The starting design was a nanobody (VHH) that lay against an MmcQ-like protein from Actinomycetota, touching it with all three CDR loops and part of the framework. Every structure and effect on binding described here was computed by a structure prediction model, not measured.

Target sequence: MTRDLLVQICLEQPEAIEDFPFGEHVSVFKVGGKMFALLPFGSDVVSVTVKCDPGKAESLRQKYSAVRASNFHKKHWNRVFLDGSIPLKEIQEWIEDSYDLVVDNLPKTLRSRLQQEIRDLGD

Starting binder: QVQLQESGGGLVEAGGSLRLSCLGSGLLLDLAALGWFRQAPGKEREFVASIIGEDGTTNYADSVKGRFTISRDNAKNTVYLQMSSLKPEDTAVYYCAGYDSSGKTVWGQGTQVTVSS

Co-folded model of the target and the binder:
Amino acid sequence: MTRDLLVQICLEQPEAIEDFPFGEHVSVFKVGGKMFALLPFGSDVVSVTVKCDPGKAESLRQKYSAVRASNFHKKHWNRVFLDGSIPLKEIQEWIEDSYDLVVDNLPKTLRSRLQQEIRDLGD
Amino acid sequence: QVQLQESGGGLVEAGGSLRLSCLGSGLLLDLAALGWFRQAPGKEREFVASIIGEDGTTNYADSVKGRFTISRDNAKNTVYLQMSSLKPEDTAVYYCAGYDSSGKTVWGQGTQVTVSS
């Protein structure tokens, strides 16, 4: 149930697609060909790995025991465990923030179109 | 940019064992997934094994389950494929692959494995 909700949150982002590296056992969510979230299948506790500015990433890890450095990419990515200690709404905001960070680094034309679409959804 | 280089291929008798290595020029931890693929002459490249960067979960093609083991040594920046109970049909060029944070697959150059009957 919780994993399906995270998948829904990721796919609700404008032009997000789900991909399965090598056809298996992890969902990655991309916009403009770039990853913004990663959901492994293989743990008892559901987790989502999201992009975050390095300073904020470190601050969140200090604030929440359920936030760890990603084994995938420690500097810019946090792994967030859905163990009940963090409200889902806050995790949703972090997924949306990750998406926005990735969009901010896309080529200008695609970035501008997606940023306008994001504003339209937020009105 | 991560670059991948395989080693450890060679000639081995059926029933034997061989360990392939894949060394990264950048941190293998920057890859969301690492894997091995193989291509026999006249066949399509096929999936062999993968390991997920975030949680270490492994997966194997049915044809190699129980015989091959993928593992990773982060200190050596290397991924391995331990092959045992080798069969002539395992003869192929073996490729290391990585799925990076940009959503692209990076490939090594390949290493030949030949299993004699």

Numbering runs sequentially along each chain rather than by an antibody scheme, and residues belong to the binder unless marked as the target's. Ala33, Phe37, Phe47, Ser50, Ala97, Tyr99 and Thr105 surrounded the target's loop residue Phe22. Asp30, Ala32, Glu54 and Ser101 met a second aromatic loop residue, target Phe72. This was the first working design, and each variant was built on and compared with the working design of the moment.

## Variant 1

In Gly53Ala+Ser101Leu+Gly103Tyr, both glycines had only grazed the target, while Ser101 had rested on target Phe72. Predicted binding was much weaker. Ala53 reached target Asn71 and Phe72, Leu101 added target His73, and Tyr103 lay on target Lys34 and Met35. The larger side chains may have crowded the interface despite these contacts.

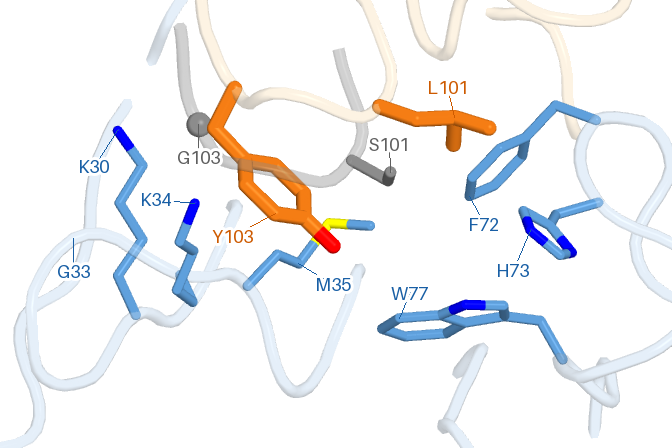
Gly103Tyr and Ser101Leu near target Lys34, Met35 and Phe72, with old side chains gray, new ones orange and target residues blue. Each close-up shows one of several predicted models, with close polar atoms joined by dashes; the text follows the consensus of the predictions, so the two can differ.

## Variant 2

Leu29Ser+Ser101Pro+Lys104Arg replaced a marginal CDR1 contact, the serine on target Phe72 and a lysine with no lasting partner. Computed binding went down. Pro101 formed a backbone hydrogen bond with target Met35, but CDR2 lost contact with target Leu38 and Pro40, which may have outweighed it.

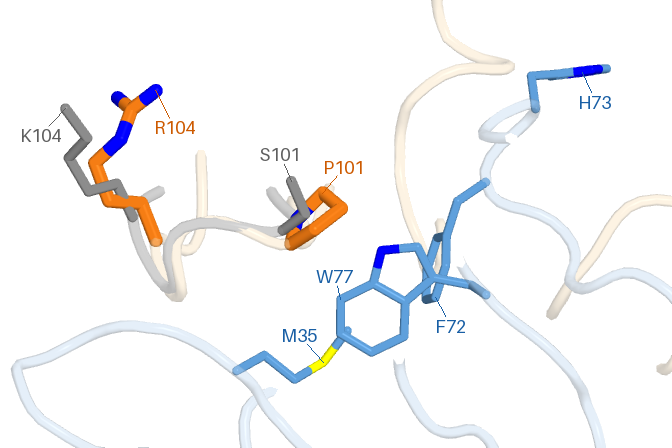
Ser101Pro and Lys104Arg, with target Met35, Phe72, His73 and Trp77.

## Variant 3

Gly53Asp+Tyr99Leu+Asp100Trp altered two lightly engaged residues and Tyr99, which had hydrogen-bonded to target Asp19 and Lys30 and touched target Pro21, Phe22, Val28 and Met35. The predicted effect was strongly negative. Leu99 kept only target Pro21 and Phe22, and the pose shifted. Leucine lacks tyrosine's reach and hydroxyl, a loss that Asp53's new salt bridge to target Arg79 apparently could not offset.

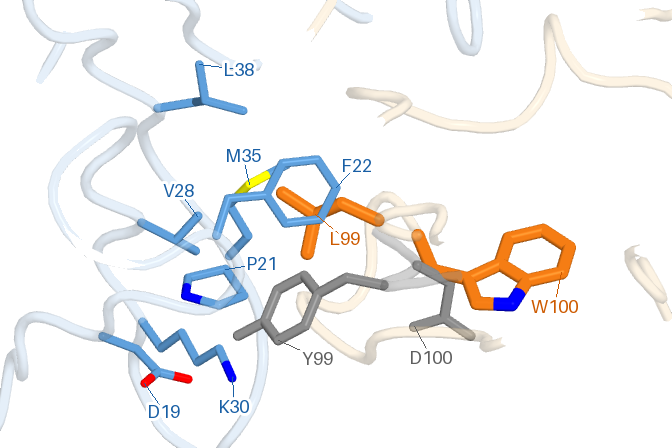
Tyr99Leu and Asp100Trp, with target Asp19, Phe22, Val28 and Lys30.

## Variant 4

Glu54Gln+Asp55Leu+Asn59Tyr changed CDR2. Glu54 had hydrogen-bonded to target Thr49, Ser70, Asn71, Phe72 and Arg79, Asp55 had touched target Pro40, and Asn59 had bonded to target His25. The variant was a far poorer predicted binder and could not be placed reliably. Removing two negative charges near target Arg79 is one plausible cause.

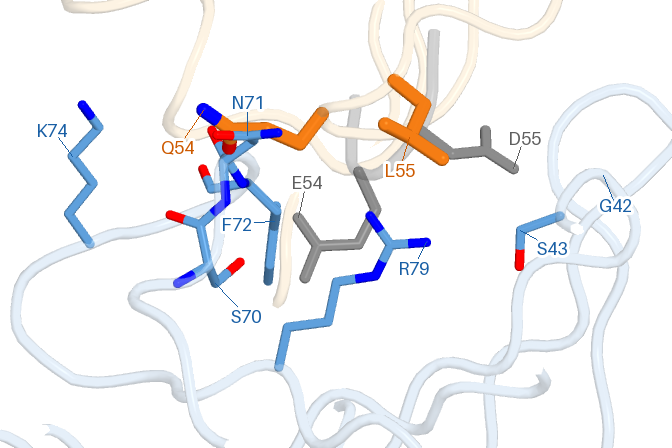
Glu54Gln and Asp55Leu laid onto the earlier design's pose, near target Ser70, Asn71 and Arg79.

## Variant 5

Before Asp30Ile+Ala32Pro+Ser102Thr, Asp30 had shared a backbone hydrogen bond with target Phe72, Ala32 had touched target Met35 and Phe72, and Ser102 had skimmed target Gly33 and Lys34. Computed binding fell sharply. Pro32 kept alanine's partners, but Ile30 lost the bond, and contacts elsewhere with target Met35, Leu38 and Pro40 disappeared. The binder may have seated less well.

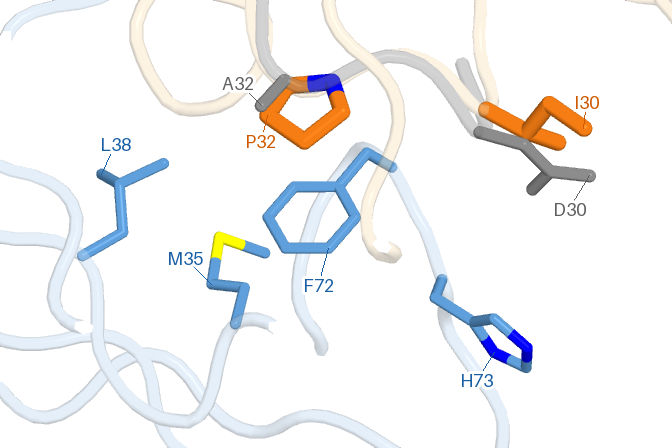
Ala32Pro and Asp30Ile, with target Met35, Leu38 and Phe72.

## Variant 6

Leu31Phe+Glu54Asp+Ser102Asp combined two peripheral positions with the extensively bonded Glu54. The predicted effect was negative. Asp102 made a salt bridge to target Lys34. Asp54 still bonded to target Thr49 and Ser70 but no longer reached target Leu38 or Phe72, suggesting that length matters here as well as charge.

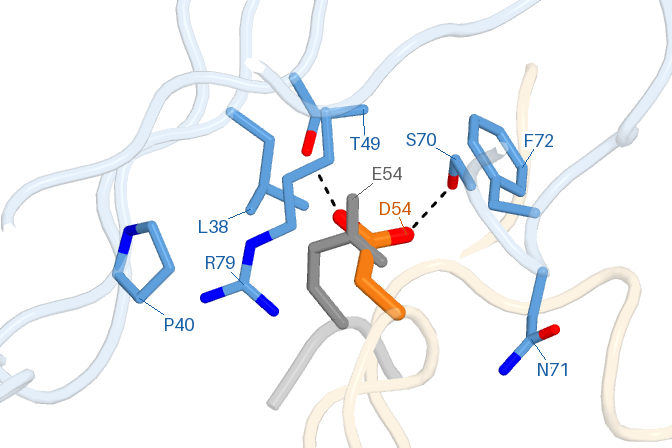
Glu54Asp among target Thr49, Ser70, Phe72 and Arg79.

## Variant 7

Ile52Ser+Gly98Arg+Ser101Leu replaced residues that had lain on target Val26, beside target Phe22 and on target Phe72, respectively. Predicted binding was far weaker, and no trustworthy pose emerged. Serine offers valine little nonpolar surface, and arginine may not fit at glycine's position, but these possibilities could not be separated.

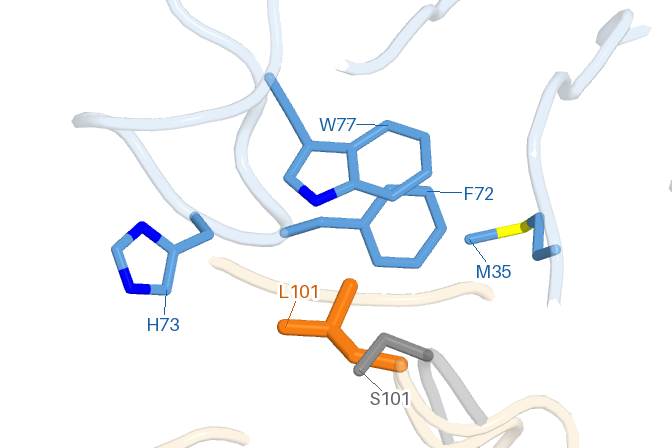
Ser101Leu, with target Met35, Phe72, His73 and Trp77.

## Variant 8

Leu29Ile+Asp30Ile+Leu34Phe stayed within CDR1, where both leucines had made only glancing contact and Asp30 had its backbone bond to target Phe72. This was a poorer predicted binder. The bond disappeared, Ile29 drew away and Phe34 merely brushed target Phe22, so the added hydrophobic bulk seemed to find nothing to fill.

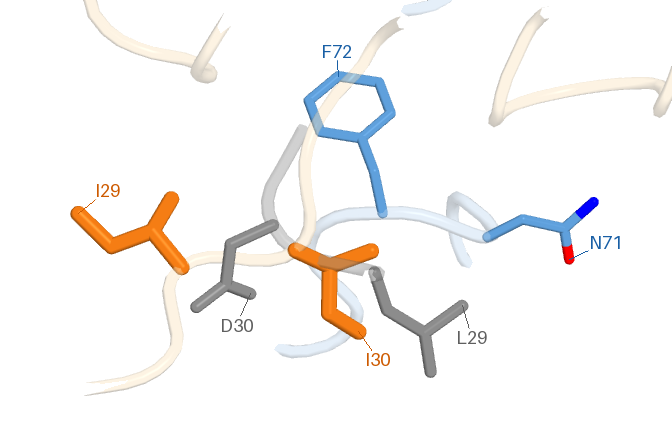
Leu29Ile and Asp30Ile near target Asn71 and Phe72, with the old binder laid onto the new pose.

## Variant 9

In Asp30Ser+Ala33Ile+Gly53Thr, Asp30 had bonded to target Phe72, Ala33 had touched target Phe22, and Gly53 had grazed target Asn71 and Phe72. Computed binding went up, and this became the working design. Ile33 spanned target Pro21, Phe22 and Val26, Thr53 settled against target Asn71 and Phe72, and Ser50 gained a hydrogen bond to the backbone of target Phe22. Fuller packing probably helped. Position 30's backbone bond and Tyr99's bond to target Asp19 were both lost, so neither appeared essential.

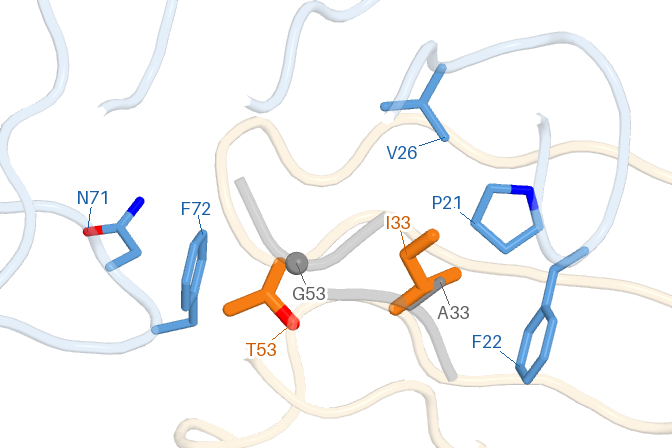
Ala33Ile and Gly53Thr, with target Pro21, Phe22, Val26, Asn71 and Phe72.

## Variant 10

Leu29Ile+Ser30Asp+Ala97Tyr changed two residues at the edge of target Phe72 and the alanine against target Phe22. The predicted effect was large and negative. Tyr97 still touched that phenylalanine, but Ser50 and Thr105 lost their hold on it. A large ring at 97 may have overfilled the pocket.

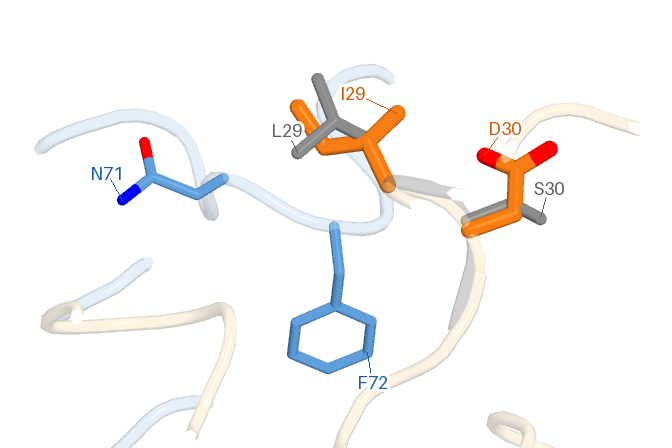
Leu29Ile and Ser30Asp beside target Asn71 and Phe72.

## Variant 11

Thr57Gly+Ser101Thr+Ser102Asp replaced Ser101, on target Phe72, and two residues that had skimmed target His25 and the stretch around target Lys34. Predicted binding was stronger, and all three mutations were carried forward. Thr101 formed a backbone hydrogen bond with target Met35 and nestled among target Met35, Phe72 and Trp77, while Asp102 paired with target Lys34. A single added methyl group and a complementary charge plausibly suited this surface.

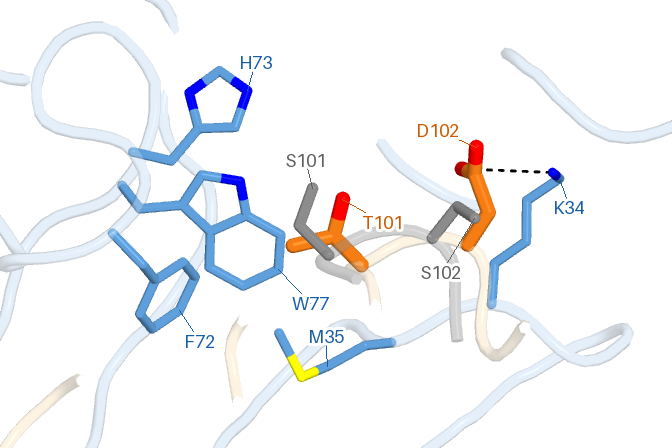
Ser101Thr and Ser102Asp, with target Lys34, Met35, Phe72 and Trp77.

## Variant 12

Tyr99Asp+Thr101Ile+Gly103Tyr altered CDR3, where Tyr99 had stretched from target Phe22 to Lys30, Thr101 had bonded to target Met35, and Gly103 had brushed target Gly33. Computed binding dropped steeply. Asp99 retained only target Phe22, and Ile101 traded target Phe72 and Trp77 for Val28 and Lys30. As in variant 3, losing the tyrosine ring probably undermined the packing around target Phe22.

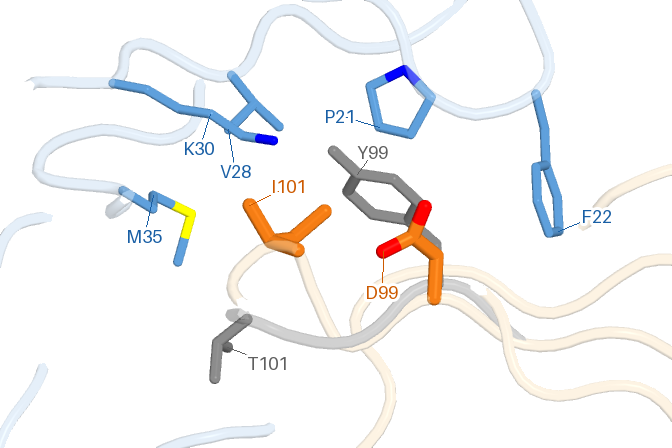
Thr101Ile and Tyr99Asp near target Phe22, Val28, Lys30 and Met35, with the old binder laid onto the new pose.

## Variant 13

Leu29Asn+Thr53Asp+Asp102Pro replaced two neighbors of target Asn71 and Phe72 and the partner of target Lys34. The result was a poorer predicted binder. Asn29 gained a backbone bond to target His73 and Asp53 a salt bridge to target Arg79, but the bridge to target Lys34 vanished and contacts around target Phe22 thinned. The new polar pairs may have come at the expense of packing.

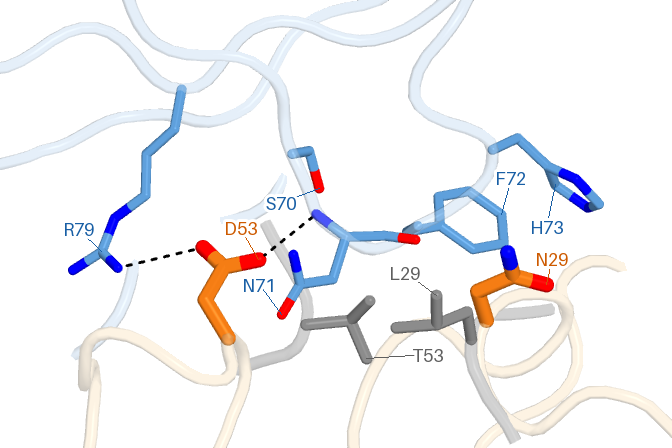
Thr53Asp and Leu29Asn near target Asn71, His73 and Arg79, with the old binder laid onto the new pose.

## Variant 14

In Ile52Leu+Asp55Thr+Asp102Ser, Ile52 had touched target His25 and Val26, Asp55 target Pro40, and Asp102 target Lys34. Predicted binding was essentially unchanged, and the working design stayed. Leu52 lay on target Val26 and Pro40, and Thr55 preserved aspartate's contact. The salt bridge lost at 102 was either of modest value or compensated by the other mutations.

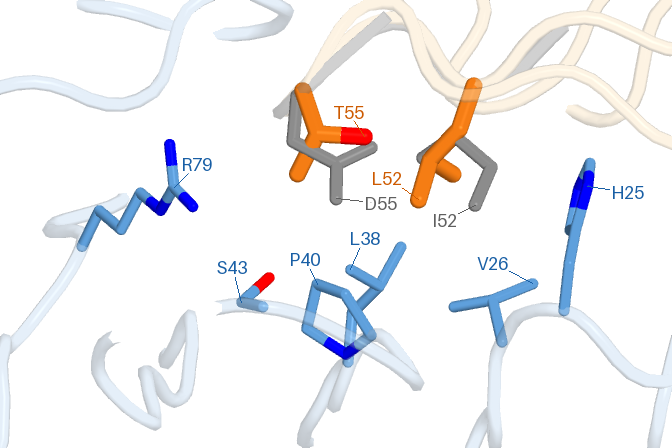
Ile52Leu and Asp55Thr, with target His25, Val26 and Pro40.

## Variant 15

Gly35Asn+Glu54Tyr+Gly98Leu enlarged two glycines bordering target Phe22 and replaced the glutamate between target Thr49 and Arg79. The predicted effect was severely negative, with no dependable pose. Tyrosine cannot mimic a carboxylate, and the glycine sites may have lacked room for side chains.

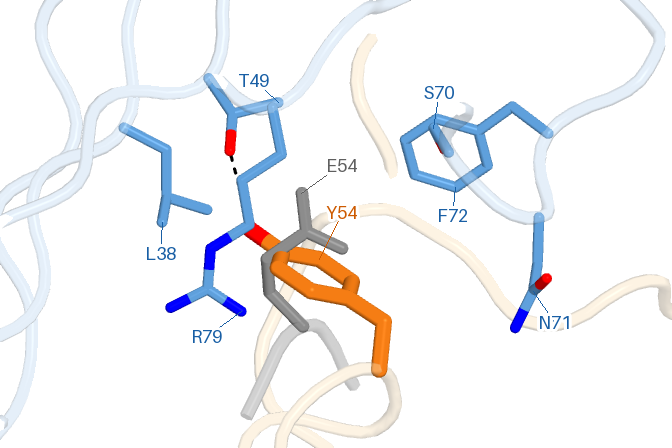
Glu54Tyr, with target Thr49, Ser70, Phe72 and Arg79.

## Variant 16

Before Leu29Ser+Ala32Pro+Asp55Thr, Leu29 had grazed target Asn71 and Phe72, Ala32 had touched target Phe72, and Asp55 had rested on target Pro40. This was a better predicted binder and became the working design. Pro32 added target Met35, and Glu54 gained a salt bridge to target Arg79, although Thr53 lost its packing. Proline may have steadied CDR1. Each mutation had appeared earlier without an improvement, so the accompanying residues seemed to matter.

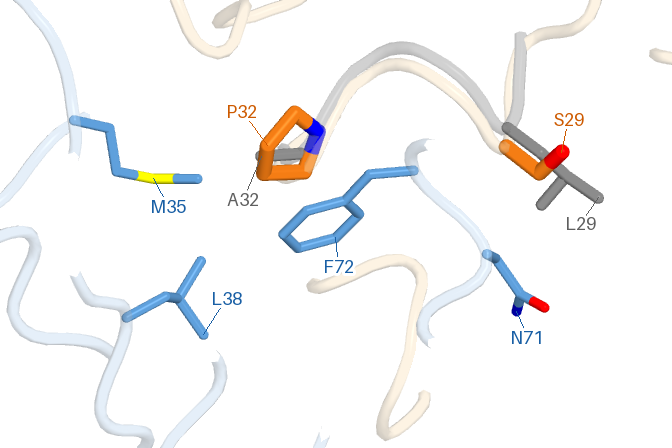
Ala32Pro and Leu29Ser, with target Met35, Asn71 and Phe72.

## Variant 17

Ser29Met+Glu54Trp+Ala97Ser changed a peripheral serine, the glutamate now paired with target Arg79, and the alanine on target Phe22. Computed binding went far down, and the pose was uncertain. A bulky, uncharged indole in the polar site of Glu54 was the likeliest cause.

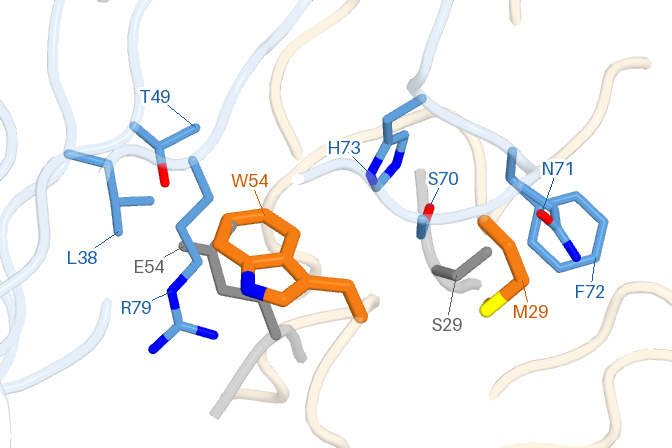
Glu54Trp and Ser29Met, with target Thr49, Ser70, Asn71 and Arg79.

## Variant 18

Leu28Ile+Asp100Thr+Lys104Arg involved three residues without persistent target contacts. The predicted effect was neutral, and the mutations were not kept. Their replacements also stayed clear of the target, which probably explains the result. Elsewhere, Thr53 regained its packing while Glu54 lost its salt bridge.

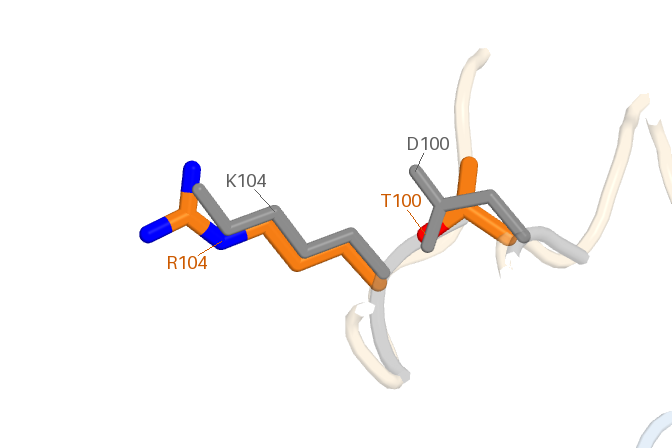
Lys104Arg and Asp100Thr, with no target residue close enough to be drawn.

## What the target favors

Variant 16 was the best design overall, combining the mutations of variants 9, 11 and 16. Its predicted binding was much stronger than the starting design's, and its interface was modelled with confidence.

Final binder: QVQLQESGGGLVEAGGSLRLSCLGSGLLSSLPILGWFRQAPGKEREFVASIITETGGTNYADSVKGRFTISRDNAKNTVYLQMSSLKPEDTAVYYCAGYDTDGKTVWGQGTQVTVSS

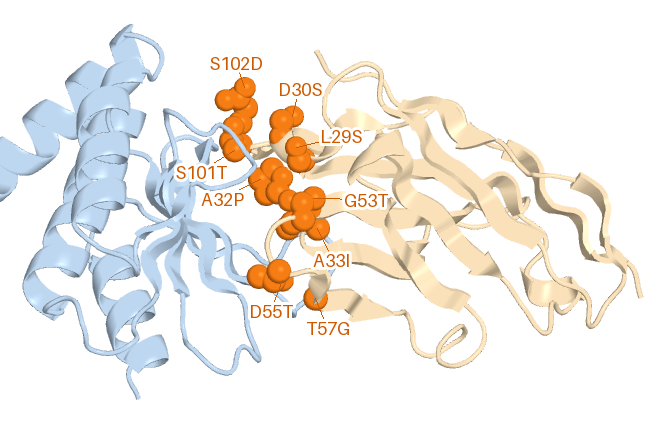
The final complex, with the target pale blue, the binder pale orange and side chains that differ from the start as orange spheres.

Because mutations always came in groups, preferences at single positions remain inferences. The predictions favored a close-fitting, largely nonpolar pocket for target Phe22, built from Ile33, Phe37, Phe47, Ser50, Thr105 and a small Ala97, with isoleucine or leucine at 52 covering target Val26. Tyr99 supplied both a ring for that pocket and a hydrogen bond to target Lys30. Around target Met35 and Phe72, compact Pro32 and Thr101 were favored. The polar site at target Thr49, Ser70 and Arg79 appeared to need both the length and charge of Glu54, whereas Asp102 opposite target Lys34 was a less certain benefit.

The predictions argued against replacing Glu54 or Tyr99, enlarging Gly98 or Gly103, and placing isoleucine at 30, aspartate at 53, or leucine or isoleucine at 101. Every variant containing one of these mutations was a poorer predicted binder, even when it made new contacts.